The target is a DUF1700 domain-containing protein from Streptococcus equi.

Target sequence: MTKQDFLDKLKQQINHLPQKDYQEIIDHFTEYFDEAGPDHEQAILKELGNPEDIAKELLKALDLPEKNRRR

Starting nanobody, numbered sequentially along the chain: QVKLQQSGGGLVQPGGSLRLSCAASESIYGMNVLGWYRQAPGNQRELVATILGDYIIYYADSVKGRFTISRDNAKNTVYLQMNNLEPGDTAVYYCNLRRLRSGEEASDYWGQGTQVTVSS

Backbone model:
């Protein structure tokens, strides 16, 4: 999985949020990767793991609404 | 193993202010959600505020507009500024660090607790 693949999947999991929350979350993850640099991308991706699980944990921790997944 | 050392707290009159601090033994930036919880006697622990990075912040409705969560990455410290305190804010306050990672192995770390008492 690439950095861009991770971010694209994360966006899909949080695109229901208000634009401000959505953009701030994406900017935070992007900056985290950018500050670490390309040599550390795979280590970060391995530590974070599945972007869908990260989105669930993030939304829960920040008391943000989860995406409707079971209708 | 992350250690969280809390400071601040104490006794204040209604309308007063306090600043709580929580110093972490590791970096608090990145994929760590920092938070403040509180527990009054006879009640469940409740979420007060959380922060991820610099700008992703949540507040419980009961404290919105009165409390401010912030961080100092150079000191690995998260703060809770509490203004216009009310007797209902009396509780033990706990800081929390949740490291974001995939799966059931996400890690929560808790500070030792700091008493805040709002009374005349």

All structures and effects on binding here come from a prediction model, and none has been measured.

## Step 1: G53L and R98M

The binder's Gly53 in CDR2 only grazes target His28, while its Arg98 in CDR3 brushes target Glu57, Lys60 and Ala61. The double mutant ranks far worse and has no reliable pose. Leucine may not fit where glycine sat, but the two mutations cannot be separated.

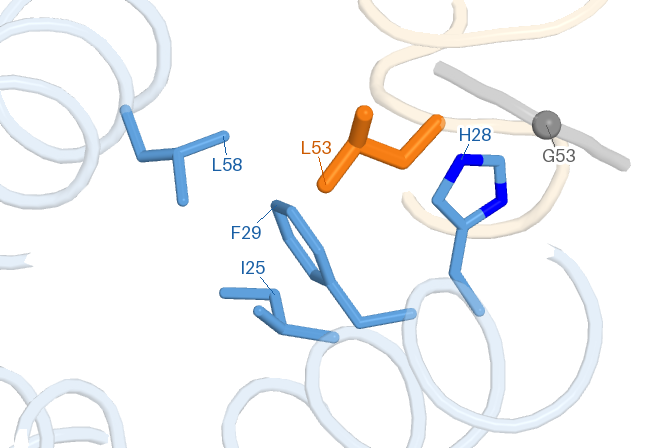
G53L near target Ile25, His28, Phe29 and Leu58, with the old side chain in gray, the new one in orange and target residues in blue. Here and below, any dashes link polar atoms that lie close in one sampled model; the discussion ignores those that don't recur across predictions.

## Step 2: I56V and L100A

The binder's Ile56 in CDR2 rests against target Glu24, Ile25 and Leu62, and its Leu100 in CDR3 against target Glu57 and Leu58. Shortening both has a strongly negative predicted effect, and the model cannot place the binder with confidence. Lost hydrophobic packing at either site could be responsible.

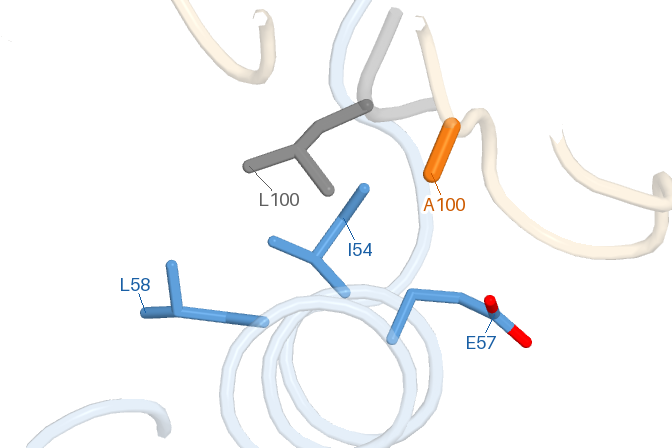
L100A beside target Ile54, Glu57 and Leu58.

## Step 3: T50V

In CDR2, the binder's Thr50 hydrogen-bonds to the backbone of target Ala61. Replacing its hydroxyl with a methyl group ranks far better, and T50V joins the parent sequence, the best design so far.

Val50 packs against target Leu62, as does the binder's Val33. The binder's Tyr58 and Arg98 also gain packing, on target Asp21 and Ala61 respectively. Burying a hydroxyl costs it its bonds to water, so this greasy spot probably suits a nonpolar group of the same size better.

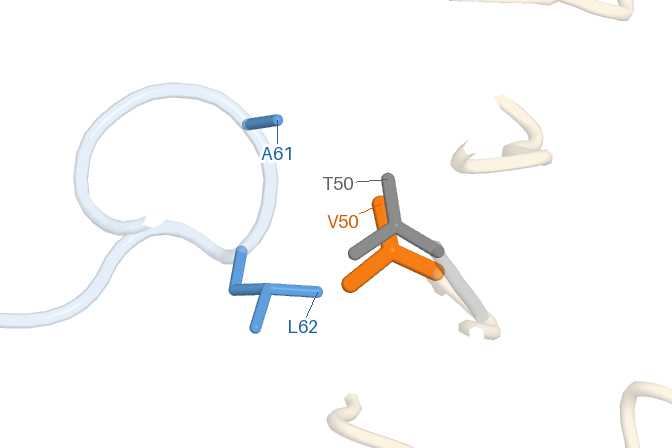
T50V with target Ala61 and Leu62.

## Step 4: Y29F and Y55R

The binder's Tyr29 in CDR1 hydrogen-bonds to target Glu35, and its Tyr55 in CDR2 hardly reaches target Glu24. The predicted effect of the pair is positive, and both mutations carry forward.

The binder's Phe29 has no stable contact, but its Arg55 forms a salt bridge with target Glu31, and its Ser102 adds a hydrogen bond to the backbone of target Leu48. A positive charge plausibly suits this acidic helix face, though neither mutation is tested alone.

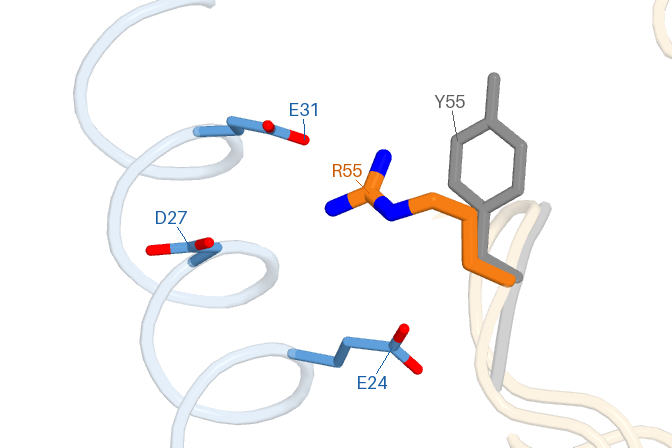
Y55R near target Glu24, Asp27 and Glu31.

## Step 5: L100Y

The binder's Leu100, which lies against target Glu57 and Leu58, becomes tyrosine. This ranks far worse than the parent sequence, and no dependable pose emerges. A rigid ring with a polar tip may be too much for the space leucine fills.

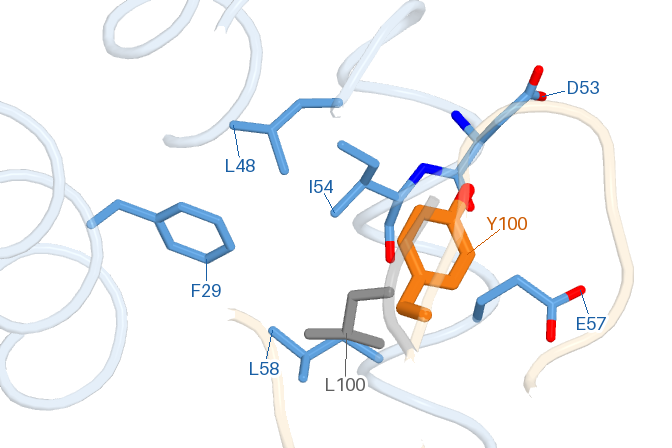
L100Y among target Phe29, Leu48, Ile54, Glu57 and Leu58.

## Step 6: L52G

This mutation removes the side chain of the binder's Leu52, a CDR2 residue that leans on target His28. The predicted effect is strongly negative, and the binder's placement becomes uncertain. Glycine probably leaves a gap and loosens the loop.

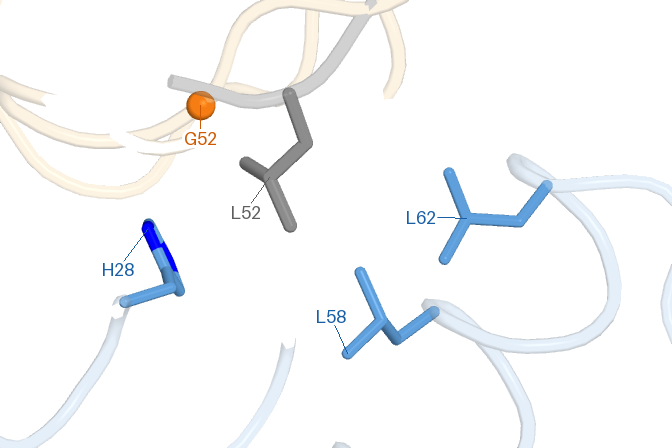
L52G near target His28, Leu58 and Leu62.

## Step 7: L52Q

Here the binder's Leu52, the partner of target His28, gives way to glutamine, which is similar in size but polar. The design ranks far worse. Gln52 still touches target His28, which suggests that contact is not enough and the site favors a nonpolar side chain.

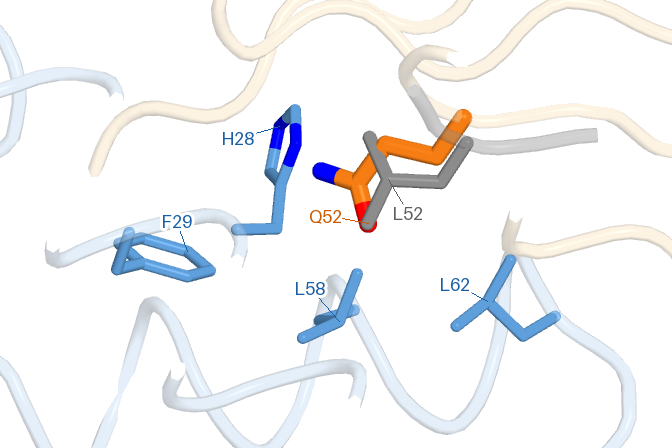
L52Q with target His28, Phe29, Leu58 and Leu62.

## Step 8: R98Y and S102L

The binder's Arg98 packs against target Ala61, close to the like charge of target Lys60. Its Ser102, also in CDR3, hydrogen-bonds to the backbone of target Leu48 and Asn50 and touches Gly49 between them. Together the mutations rank worse.

The new Tyr98 hydrogen-bonds to target Glu57 and packs against it and Ala61, while the new Leu102 meets target Leu48, Asp53 and Ile54. The serine's hydrogen bonds are gone, which may outweigh the added packing, though either mutation could be the cause.

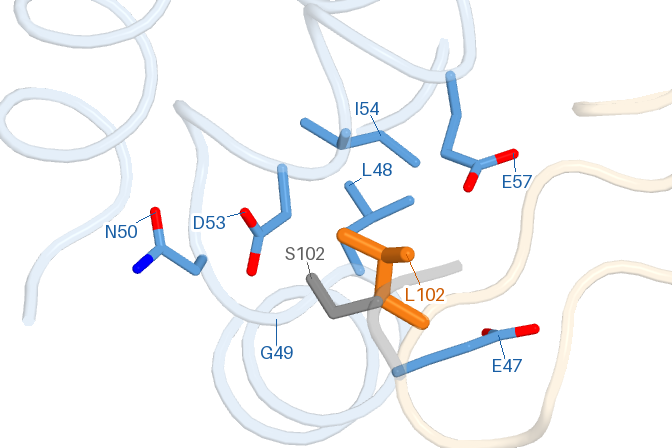
S102L beside target Leu48, Gly49, Asn50, Asp53 and Ile54.

## Step 9: L52F

Phenylalanine replaces the binder's Leu52 against target His28. The predicted effect is negative.

The ring keeps that contact and reaches target Phe29 and Leu58. However, the binder's Val33 loses target Leu62 and its Ile56 loses target His28. The extra bulk seems to gain contacts at its neighbors' expense.

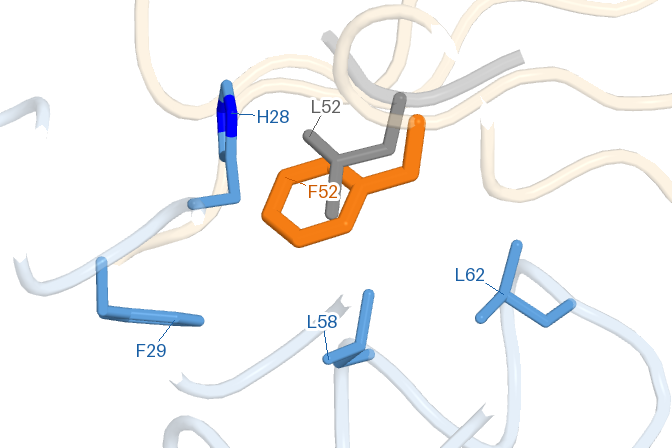
L52F with target His28, Phe29, Leu58 and Leu62.

## Step 10: L52T and A106Y

The binder's Leu52 packs against target His28, whereas its Ala106 in CDR3 scarcely meets target Glu57. With both mutated, the design ranks far worse and lacks a trustworthy pose. A short, polar threonine would fit the pattern of losses at position 52, but the tyrosine may contribute too.

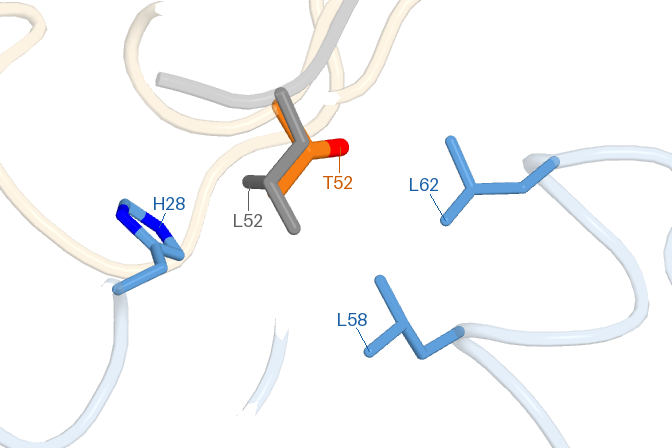
L52T near target His28, Leu58 and Leu62.

## Step 11: G30L and I56V

The binder's Gly30 in CDR1 hydrogen-bonds through its backbone to target His28, and its Ile56 covers target Glu24, Ile25, His28 and Leu62. This pair ranks worse than the parent sequence.

The new Leu30 keeps the hydrogen bond and adds packing on target Tyr32, but the shorter Val56 no longer reaches target His28 or Leu62. That lost reach is a plausible cause, although it is not isolated.

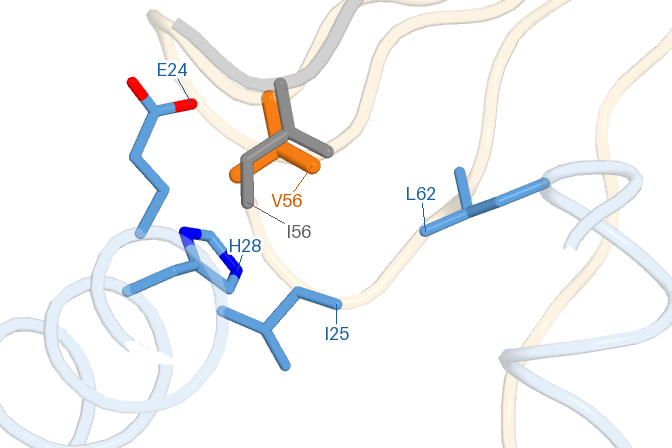
I56V beside target Glu24, Ile25, His28 and Leu62.

## Step 12: M31I and L100F

The binder's Met31 in CDR1 nestles among target His28, Phe29, Tyr32 and Leu48, while its Leu100 sits on target Glu57 and Leu58. The predicted effect of changing both is strongly negative.

The new Ile31 misses target His28, and Phe100 keeps the leucine's partners. The binder's Ser102 slips from target Leu48 and Gly49 to the backbone of Glu47. The ring may displace CDR3, or branched isoleucine may fit less well than flexible methionine.

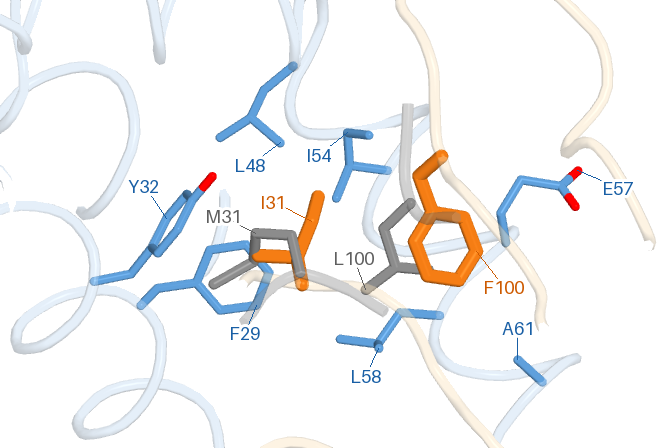
M31I and L100F with target Phe29, Tyr32, Leu48, Glu57 and Leu58.

## Step 13: L52F and G53A

Both mutations sit by target His28, which the binder's Leu52 presses on and its Gly53 only skims. The combination ranks worse.

The new Phe52 spreads over target Ile25, His28, Phe29, Leu58 and Leu62, and Ala53 touches target Glu24 and His28. Elsewhere the binder loses packing on target Asp21 and Asp63, and its Ile56 again leaves target His28. Since L52F also ranks worse alone, alanine evidently does not rescue it.

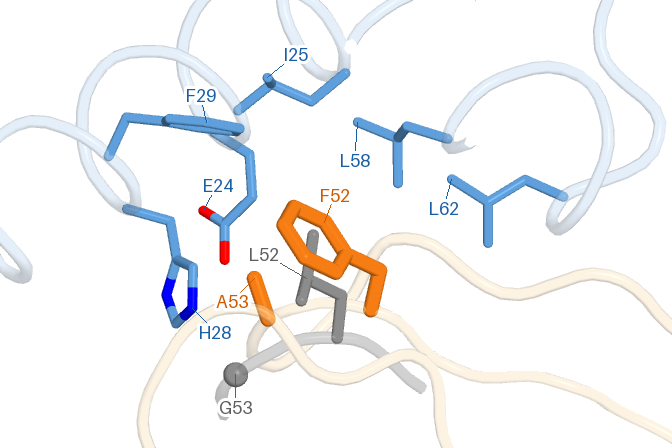
L52F and G53A among target Glu24, Ile25, His28, Phe29, Leu58 and Leu62.

## Step 14: R101N

The binder's Arg101 in CDR3 makes only glancing contact with target Glu47, Leu48, Ile54 and Glu57. Asparagine ranks about the same, and the parent sequence stays as it is.

Asn101 is similarly peripheral, so the arginine probably contributes little. The binder's Ser102 also loses hydrogen bonds to the target backbone, and the contacts do not explain why that costs so little.

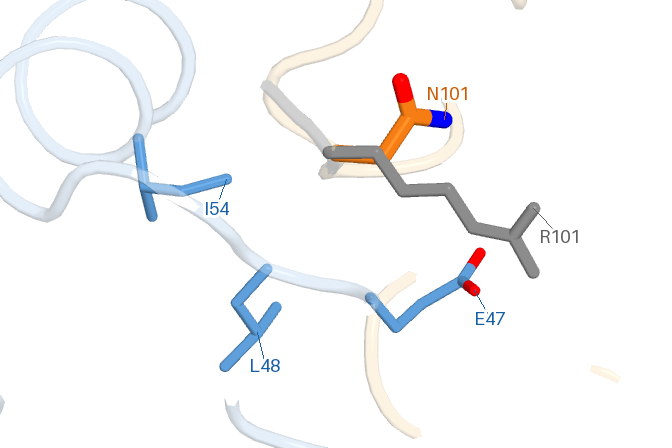
R101N near target Glu47, Leu48 and Ile54.

## Step 15: G53E

Glutamate takes the place of the binder's Gly53, which lies just within reach of target His28. The predicted effect is strongly negative. Glu53 does pack against that histidine, but it may crowd the site and brings negative charge toward an already acidic helix.

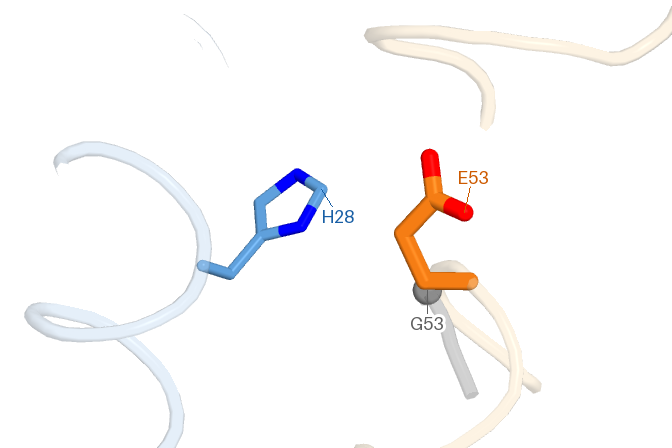
G53E beside target His28.

## Step 16: G53P

The binder's Gly53, with its faint contact to target His28, now becomes proline. This ranks far worse, with no convincing pose. Every replacement tried here belongs to a design that ranks worse, so the loop may need glycine's small size or its backbone freedom.

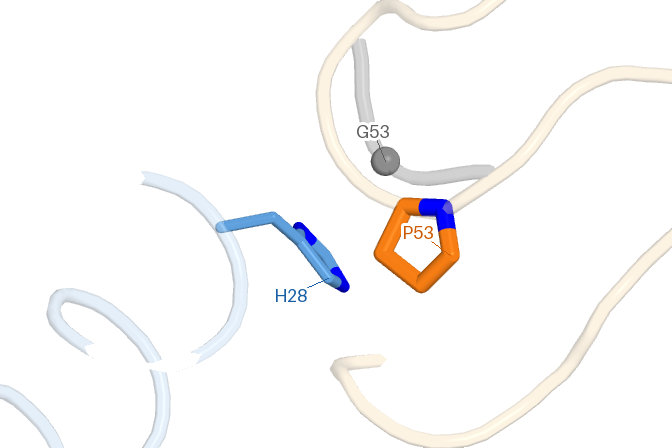
G53P near target His28, with the variant laid onto the parent sequence's pose.

## Step 17: G30P

Proline replaces the binder's Gly30, whose backbone hydrogen-bonds to target His28. The design ranks better and becomes the parent sequence.

Pro30 keeps the hydrogen bond and packs against target Tyr32, although the binder's Met31 loses target Leu48. Leucine made the same new contact in step 11, where I56V obscured its effect. Proline may help both by covering the aromatic ring and by stiffening CDR1.

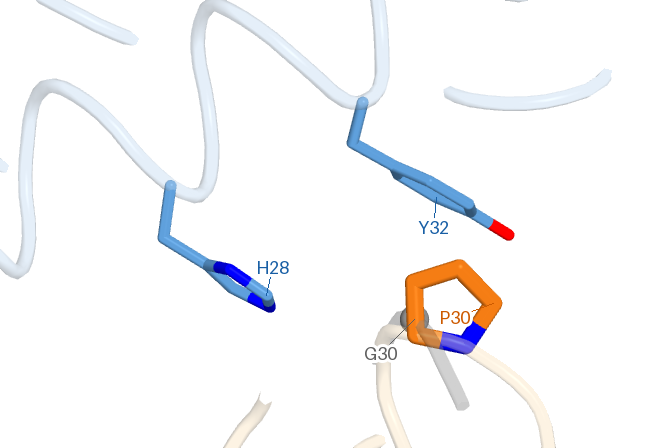
G30P with target His28 and Tyr32.

## Step 18: M31R

The binder's Met31, which contacts target His28, Phe29 and Tyr32, becomes arginine. The predicted effect is negative.

Arg31 hydrogen-bonds to target Tyr32, touches Leu48 and forms a salt bridge with Glu47, but it leaves His28 and Phe29. These polar gains apparently fail to make up for the lost packing against the rings.

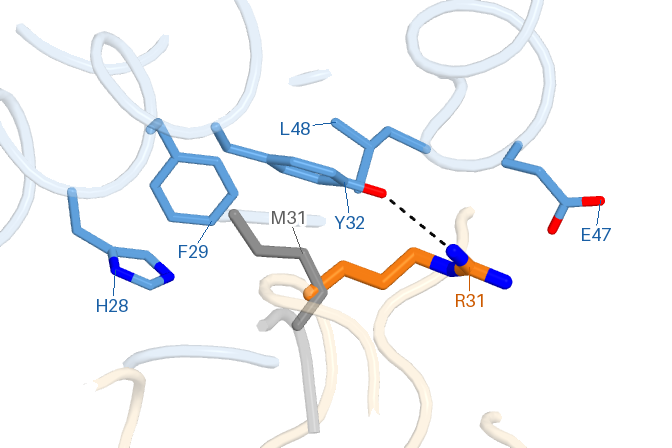
M31R among target His28, Phe29, Tyr32, Glu47 and Leu48.

## What the target wants

The best design carries Y29F, G30P, T50V and Y55R. It ranks far better than the start, and its predicted interface is confident.

Final sequence: QVKLQQSGGGLVQPGGSLRLSCAASESIFPMNVLGWYRQAPGNQRELVAVILGDRIIYYADSVKGRFTISRDNAKNTVYLQMNNLEPGDTAVYYCNLRRLRSGEEASDYWGQGTQVTVSS

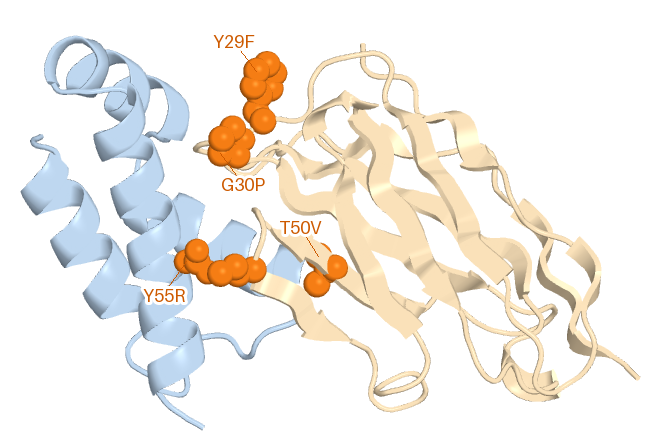
The final complex, with the target in pale blue, the binder in pale orange and the side chains that differ from the start as orange spheres.

The predictions favor closely fitting nonpolar side chains across the target's helices. Around target His28, Phe29 and Tyr32, the binder uses Pro30, Met31 and Leu52, with its Ile56 extending to target Glu24 and Ile25. Its Val33 and Val50 cover target Ala61 and Leu62, and its Leu100 lies on target Glu57 and Leu58.

Polar contacts surround this core in the final model. The binder's Arg55 and Arg98 pair with target Glu31 and Glu57, its Tyr58 hydrogen-bonds to target Asp21, and its small Ser102 meets the target backbone from Leu48 to Asn50.

On the binder, the predictions favor keeping Gly53 and avoiding rings at positions 52 and 100, small or polar residues at 52, and charge at 31. Extra contacts often come with a worse ranking, so a side chain that fits without disturbing its neighbors appears to be the better choice.